# A minibinder against a bacterial 3'-5' exonuclease

The target is a bacterial 3'-5' exonuclease, or possibly one domain of it: MRYLLVDLEATCWEERGYSASKMEIIEIGAVMLATAPGPIEAEFDSFVRPLENPILSEFCTRLTGIRQEDVDSAAPFPAAFDRFIAWAGAEPYTICSWGQYDLKQFEVEFKRHGMQRPRSFGGHINVKRAYCESKGIKLCGMKRALEIAGLPLEGSHHRGIDDARNIARLAVLILPEIEARISNTESS

The starting binder has 65 residues: MELSKEEKAKLAYERVKKLIKMYYKEGVIDKEEKEELLKKFKELYEKGEIAKHRPYYYPLFDFLH

Co-folded model of the target and the binder:
């Protein structure tokens, strides 16, 4: 089974209260695990140009480190997503993310653009839940999980590619246990 | 007339609670995540630490991914 670790960055604002449907993806960061547990086999990182709110807020830039020129020169989501899917390949893989936020953001974009979920998306693992349950710790963000595990946060927090890499470091510790649990559930 | 520090903190706490509940309704987070986030922000508010983060939403984004 191939595991595709995804972390997305999206438009966001300092102002109170906004629906997830208002957000637009501005970075797709992903890594493919060769085997579980295994090394990162391949990486993908692409900025994405937001269409409904094309000017990034100051808050968004401070949070993510993504600058206006990064998104202005990028393809919009349909084209960026097509490149992502082409990179991932046609063979099925399990989408892995820290929580369900990233998959929800893909669904928001699919709806906005009239796109279908790819057939290559074979399933989803919530690494936040699986990791925290396996380690007997309360649900927390990826950075806190690294601290508890005694692992350094590599690169820039809130950049999609760096977060995807860090999530992969945590995921390889628990993926064999997840596979064993799925097999046992099916035999019951 | 300007809001007191305590009034600003209470307003921020009420606002982040509404945002957490909205994200639960929208499927961004599940029930257990909502409960953990509500607990976290309650603790920050009770310690007088909710405004330590600029903006006060920042721990929410850390939790989401």
């Amino acid at each position: 089974m191939r595991y595709l670790l995804v972390d997305l960055e999206a438009t966001c604002w300092e102002e109170r209260g906004y629906s997830a449907s208002k957000m637009e993806i501005i970075e797709i960061g992903a890594v493919m695990l060769a085997t579980a547990p295994g090394p990162i086999e391949a990486e993908f990182d692409s900025f994405v140009r937001p269409l409904e709110n094309p000017i990034l807020s100051e808050f968004c830039t401070r949070l993510t480190g993504i600058r206006q020129e990064d998104v202005d020169s990028a393809a919009p989501f349909p084209a960026a997503f097509d490149r992502f899917i082409a990179w991932a390949g046609a063979e099925p893989y399990t989408i892995c993310s820290w929580g369900q936020y990233d998959l929800k953001q893909f669904e928001v974009e699919f709806k906005r653009h009239g796109m279908q979920r790819p057939r290559s998306f074979g399933g989803h693992i919530n690494v936040k839940r699986a990791y925290c349950e396996s380690k007997g710790i309360k649900l927390c963000g990826m950075k806190r999980a690294l601290e508890i595990a005694g692992l350094p946060l590599e690169g820039s927090h809130h950049r999609g590619i760096d977060d995807a890499r860090n999530i992969a470091r945590l995921a390889v510790l628990i993926l064999p246990e997840i596979e064993a649990r799925i097999s046992n559930t099916e035999s019951s | 007339m300007e809001l007191s520090k305590e009034e600003k903190a209470k307003l921020a706490y009420e606002r982040v609670k509404k945002l957490i509940k909205m994200y639960y309704k929208e499927g961004v987070i599940d029930k257990e995540e909502k409960e953990e986030l509500l607990k976290k922000f309650k603790e920050l508010y009770e310690k007088g630490e909710i405004a330590k983060h600029r903006p006060y939403y920042y721990p929410l984004f850390d939790f989401l991914h």

The binder's first helix and the loop after it lie against target Tyr18, Ser19, Ala20 and Tyr101. Its acidic second helix faces target Lys128, Arg129 and Lys138, while its third helix and flanking residues run from target Glu14 and Phe59 to Cys140 and His158.

All structures and effects here come from computation, not measurement. Each mutant is compared with the reference, the best design up to that point.

## The third helix and the contacts around target Tyr101

The first mutant is Tyr57Ser. Binder Tyr57 rests on target Glu15 and Arg16 and hydrogen-bonds to the Glu15 backbone. Modelled in the complex, the mutant seems no different as a binder, so the reference stays. Serine lies against target Phe59, and the backbone of binder Tyr56 bonds to target Glu14, perhaps offsetting the lost contacts.

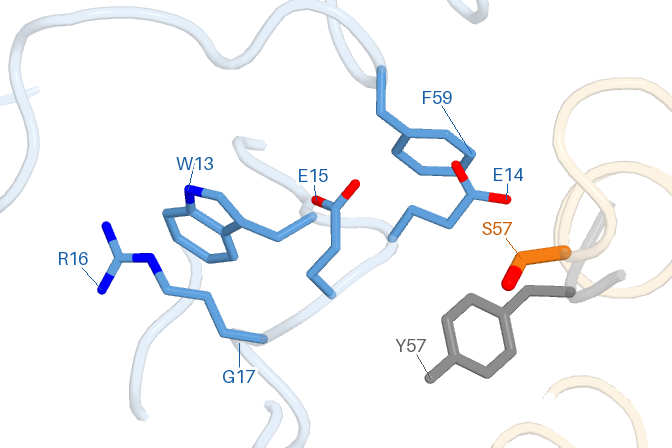
Tyr57Ser near target Glu14, Glu15, Arg16 and Phe59, with the old side chain gray, the new one orange and target residues blue. Each close-up shows one of several predicted models, with close polar atoms joined by dashes; only those that persist from model to model count as bonds in the text.

Next, Arg15Tyr and Val28Lys come together. Binder Arg15 sits against the like-charged target Arg16, and Val28, in the loop, touches target Tyr101. The predicted verdict is detrimental. Both new residues add hydrogen bonds, but binder Tyr57 loses target Glu15. Lys28 also lies against target Lys104, so repulsion may contribute, though the two substitutions cannot be separated.

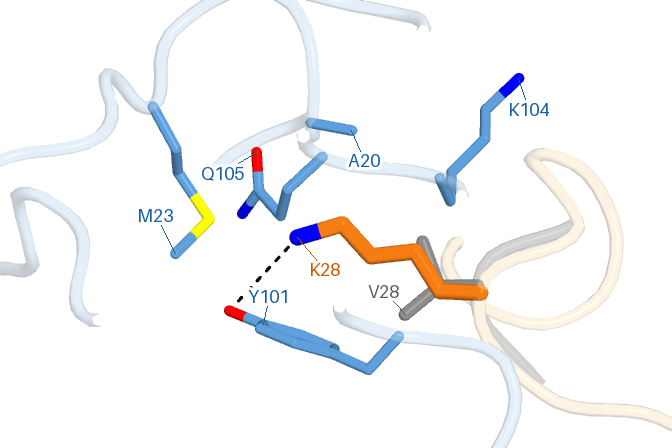
Val28Lys beside target Ala20, Tyr101 and Lys104.

Phe63Asp replaces a third-helix ring that lies against target Lys128, Leu139 and Cys140, its backbone bonded to Lys128. This binder is predicted to stick far worse than the reference, and no reliable pose emerges. A short, charged side chain probably cannot cover this largely nonpolar patch and is costly to strip of water.

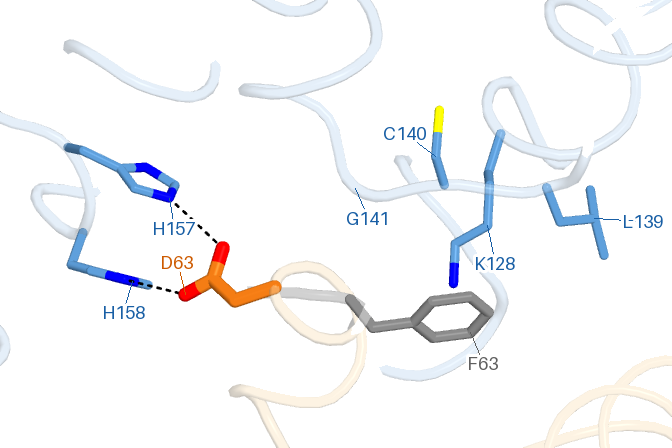
Phe63Asp among target Lys128, Leu139 and Cys140.

Glu26Lys is paired with Glu32Ala. Binder Glu26, ending the first helix, hydrogen-bonds to target Ser19, Ala20 and Lys104; Glu32, in the second, forms a salt bridge with target Arg129 and touches Leu139. According to the model, the pair decreases binding. Lys26 only grazes target Lys104, and Ala32 only grazes Leu139. Either loss of polar contacts could be responsible.

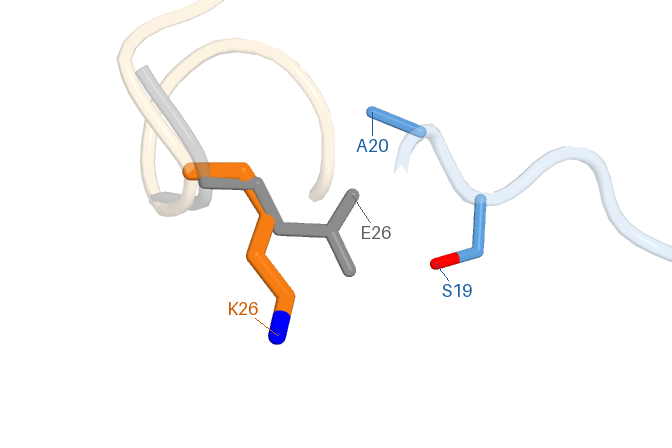
Glu26Lys next to target Ser19 and Ala20.

Tyr57Phe with Leu64Gln alters both ends of the third helix, where Tyr57 meets target Glu15 and Arg16 and Leu64 meets target Tyr101. With both present, the binder's hold is expected to loosen. Phe57, lacking the hydroxyl, finds no lasting contact. Gln64 still touches target Tyr101, but binder His65 loses both that ring and target Asp7. Either substitution may be at fault.

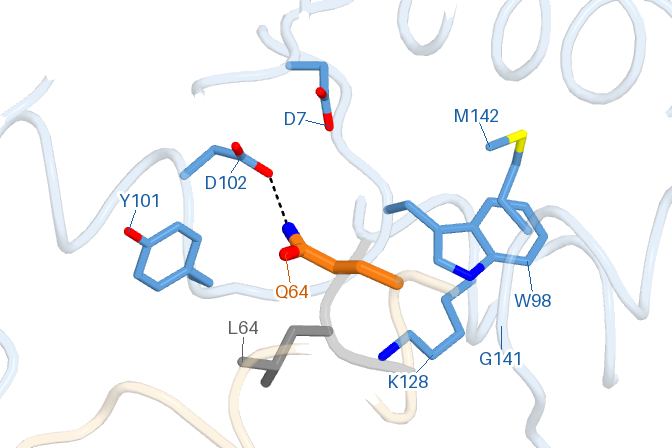
Leu64Gln near target Asp7, Trp98 and Tyr101.

Tyr57Ala removes the ring that reaches target Glu15 and Arg16 in the reference, still the starting design. In the modelled complex, this appears to be a stronger binder, and it becomes the reference. Ala57 nestles against target Glu14 and Phe59, and the backbones of binder residues 56 and 57 both bond to Glu14. A small side chain seems to let the main chain approach. Serine gained only one of those bonds, and alanine may better suit both the helix and the target's ring.

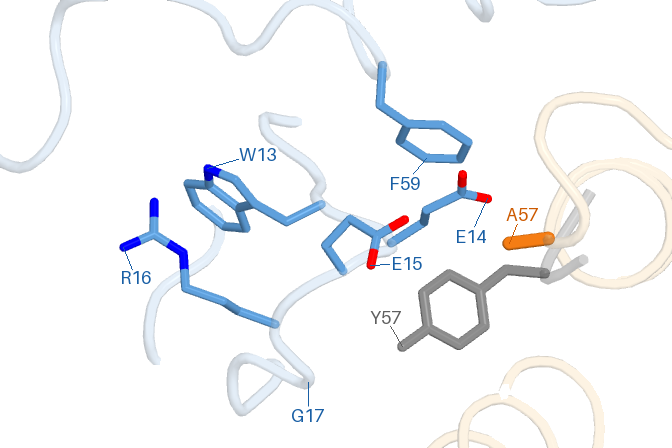
Tyr57Ala beside target Glu14, Glu15, Arg16 and Phe59.

## The basic patch and the surface around target Phe59

Glu33Gly takes away the second helix's salt bridge to target Lys128. The computed verdict is severely detrimental, with no dependable placement of the binder. The lost charge pair is one likely cause, but glycine may also destabilize the helix that presents the neighbouring acids.

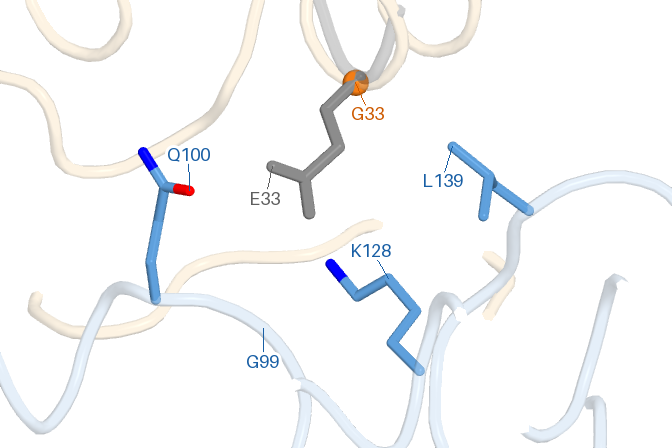
Glu33Gly laid onto the earlier design's pose, near target Gln100, Lys128 and Leu139.

Arg54Pro changes a residue in the loop before the third helix that only brushes target Arg62. The mutant is predicted to adhere less well than the reference. Proline makes glancing contact with target Glu14 and Arg62, which does not explain the decline. Placing it directly before binder Pro55 may overconstrain the loop.

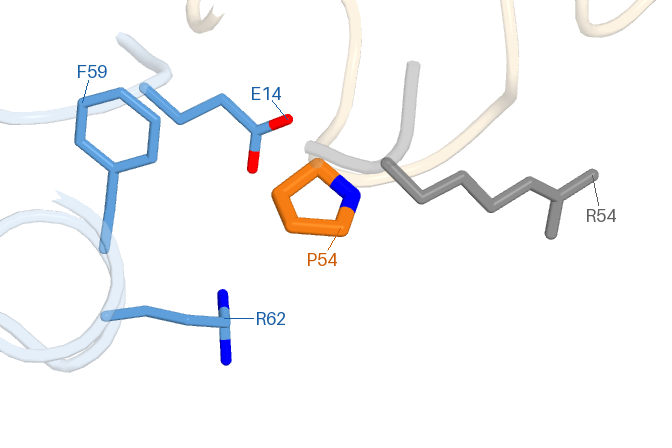
Arg54Pro near target Glu14, Phe59 and Arg62.

Phe61Met swaps a third-helix ring seated against target Cys12, Phe59 and Leu63. The model has this reducing binding. Methionine keeps only target Leu63, and the backbone bond from binder Tyr56 to target Glu14 disappears. A flexible chain probably fills this hydrophobic patch less well than a flat ring.

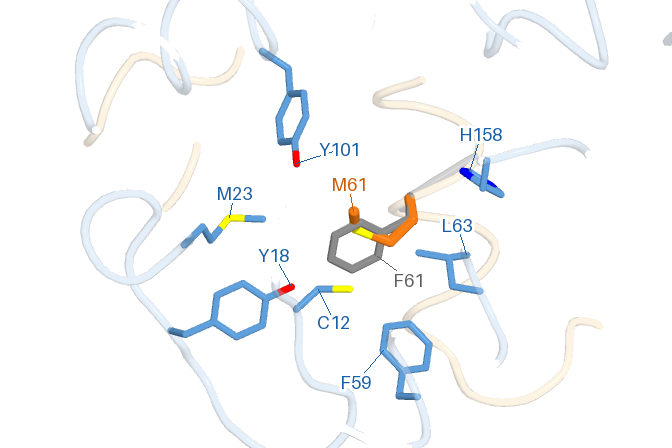
Phe61Met facing target Cys12, Phe59 and Leu63.

Asp30Arg and Leu64Trp alter, respectively, a loop salt bridge to target Arg129 and the contact with target Tyr101. Given both, the predicted grip loosens drastically, and the model settles on no credible pose. Arginine facing arginine should repel, and tryptophan may be too bulky, but their shares are unknown.

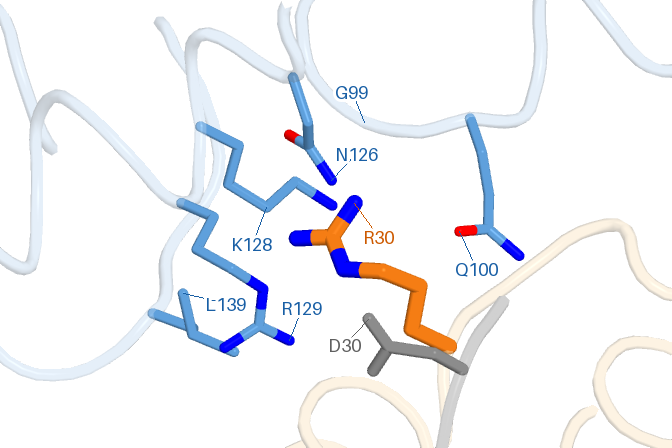
Asp30Arg laid onto the earlier design's pose, near target Gln100, Lys128 and Arg129.

## The end of the first helix and the following loop

Glu26Asp shortens the binder residue that bonds to target Ser19, Ala20 and Lys104. As modelled, the mutant binds much like the reference, which is retained. Aspartate gives up target Ser19 but keeps the other two, while binder His65 gains a backbone bond to target Met142. The Ser19 bond therefore looks dispensable here.

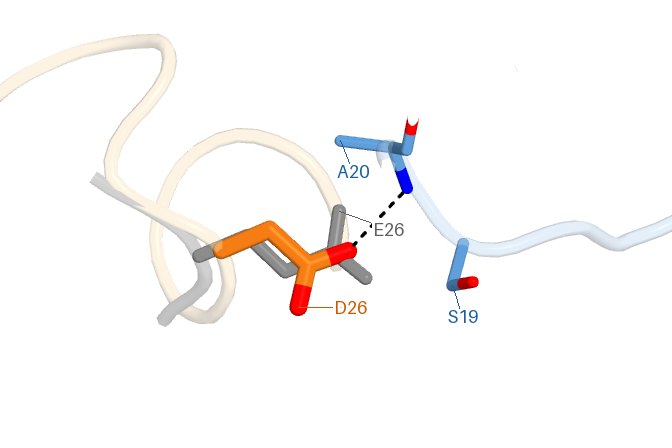
Glu26Asp next to target Ser19 and Ala20.

Tyr23Phe comes with Val28Ala. In the present reference, binder Tyr23 only skims target Tyr18, Ala20 and Met23, and Val28 touches target Tyr101. The pair is predicted to be beneficial and joins Ala57 in the new reference.

Phe23 settles against target Ala20, Met23 and Tyr101. Ala28 touches target Lys104 and bonds to Tyr101 backbone to backbone, while binder Glu26 gains bonds to target Ser21. Shedding a hydroxyl and trimming a neighbour plausibly allow a snugger nonpolar fit, though neither can be credited alone. Lys28 made the same backbone bond in a mutant predicted to be weaker, so that bond is no guarantee.

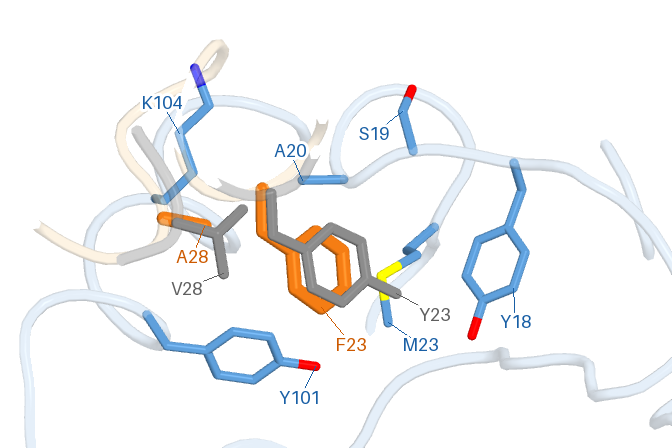
Val28Ala and Tyr23Phe against target Ala20, Met23, Tyr101 and Lys104.

Asp30Glu with Phe61Tyr lengthens the binder's acid facing target Arg129 and adds a hydroxyl to its ring on target Cys12, Phe59 and Leu63. This binder is expected to attach more weakly than the reference. Both positions keep their partners, and Glu30 adds target Gln100. However, binder Gly27 loses its bond to Gln100, and Phe23 loses target Tyr101. The contacts do not single out either substitution.

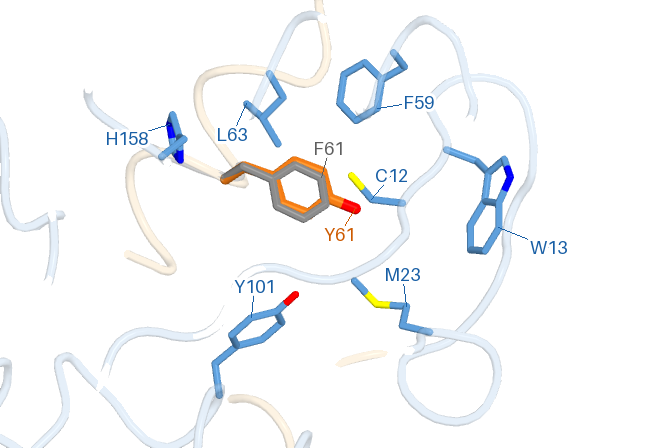
Phe61Tyr facing target Cys12, Met23, Phe59 and Leu63.

Asp30Glu, again at the salt bridge to target Arg129, is now combined with Tyr58Asp. Binder Tyr58 lies on target Phe59 and Leu63 and bonds to the Arg62 backbone. The model finds binding essentially unaffected, and neither is adopted. Glu30 keeps the bridge and bonds to target Gln100 and Asn126, while Asp58 retains only Phe59. This casts suspicion on the Tyr61 hydroxyl in the previous mutant, although gains and losses could be cancelling here.

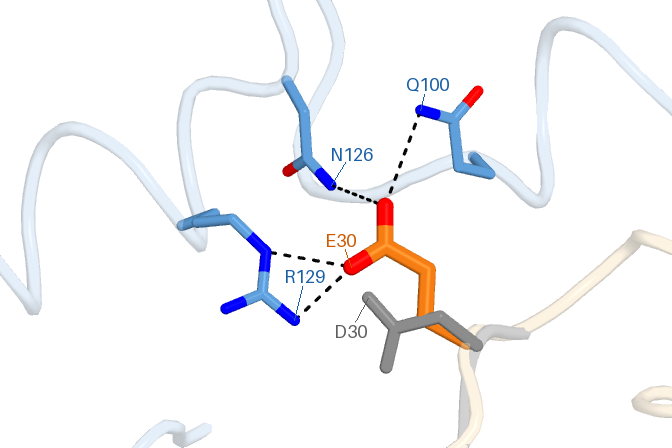
Asp30Glu near target Gln100, Asn126 and Arg129.

## Along the third helix and its approach

Phe63Tyr adds a hydroxyl to the binder ring on target Leu139 and Cys140, whose backbone bonds to target Lys128. With tyrosine in place, the predicted hold stays about the same, as does the reference. Tyr63 preserves these contacts and also leans on target Lys128. Set beside the aspartate result, this suggests that the ring is what matters.

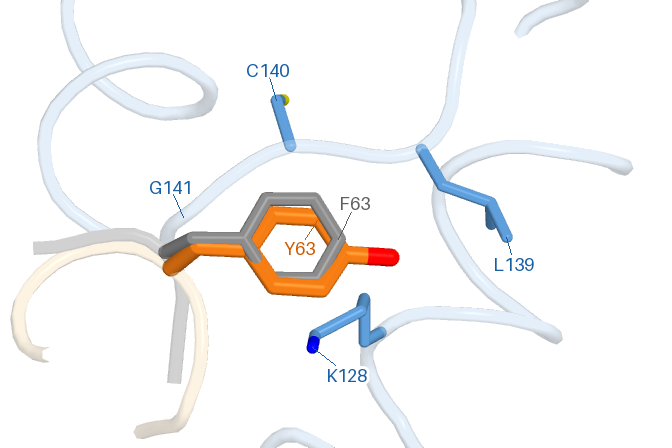
Phe63Tyr among target Lys128, Leu139 and Cys140.

Pro55Ser changes a binder loop residue resting on target Phe59. In the model it looks neither stronger nor weaker, and it is not kept. Serine just brushes target Glu14, while binder Phe61 picks up target Met23. The proline's contact appears peripheral.

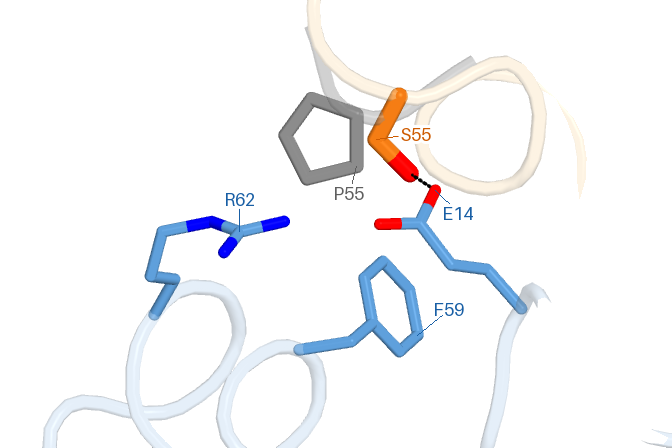
Pro55Ser near target Glu14, Phe59 and Arg62.

Ala57Gln enlarges the binder residue tucked against target Glu14 and Phe59, its backbone bonded to Glu14. The predicted effect is strongly detrimental. The binder shifts, Gln57 has no stable partner, and binder Tyr56 loses contacts with target Glu14. Glutamine probably cannot fit alanine's close approach, nor replace the contacts that tyrosine made in the starting arrangement.

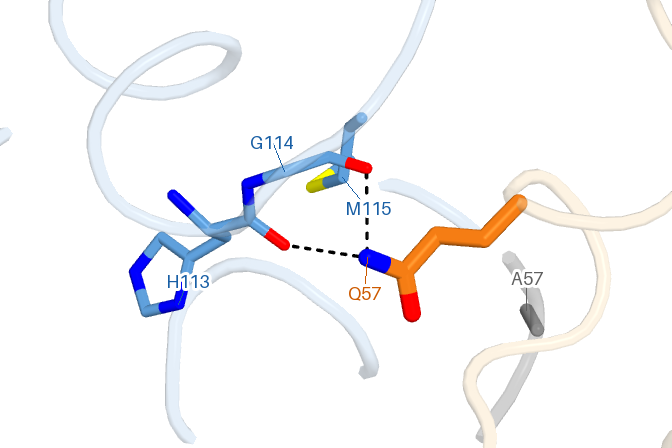
Ala57Gln, with the previous binder laid onto the new pose, near target His113, Gly114 and Met115.

## The resulting complex

The best design carries Tyr23Phe, Val28Ala and Tyr57Ala: MELSKEEKAKLAYERVKKLIKMFYKEGAIDKEEKEELLKKFKELYEKGEIAKHRPYAYPLFDFLH

It is predicted to bind far better than the starting design, with a confidently modelled interface.

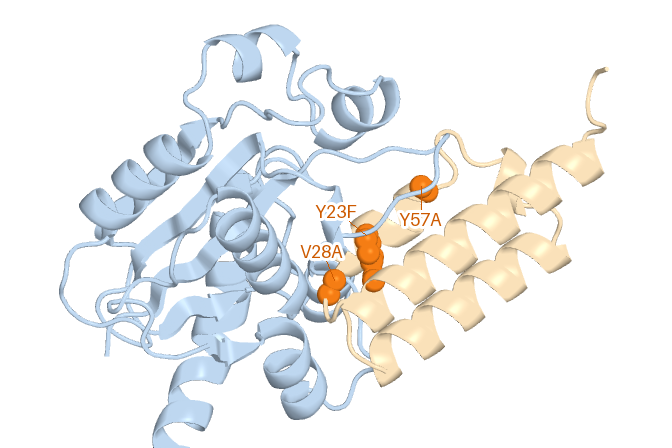
The whole final complex, with the target pale blue, the binder pale orange and side chains that differ from the start as orange spheres.

## What this target wants

The predictions favor aromatic rings at two binder positions: phenylalanine at 61, against target Cys12, Phe59 and Leu63, and phenylalanine or tyrosine at 63, against target Leu139 and Cys140. They favor alanine at 57, close to target Glu14, and Phe23 with Ala28, as a pair, beside target Tyr101.

They also favor keeping acids opposite the target's basic patch. The clearest case is binder Glu33 facing target Lys128; support for acids at 30 and 32, facing target Arg129, comes only from double mutants. Binder position 26 accepts either acid, and position 55 tolerates serine.

On the same computed evidence, the binder should avoid aspartate at 63, glycine at 33, glutamine at 57, methionine at 61 and proline at 54. Positive charges at 26, 28 and 30, replacements for Leu64, and tyrosine at 61 are suspect, though each appears only alongside another substitution.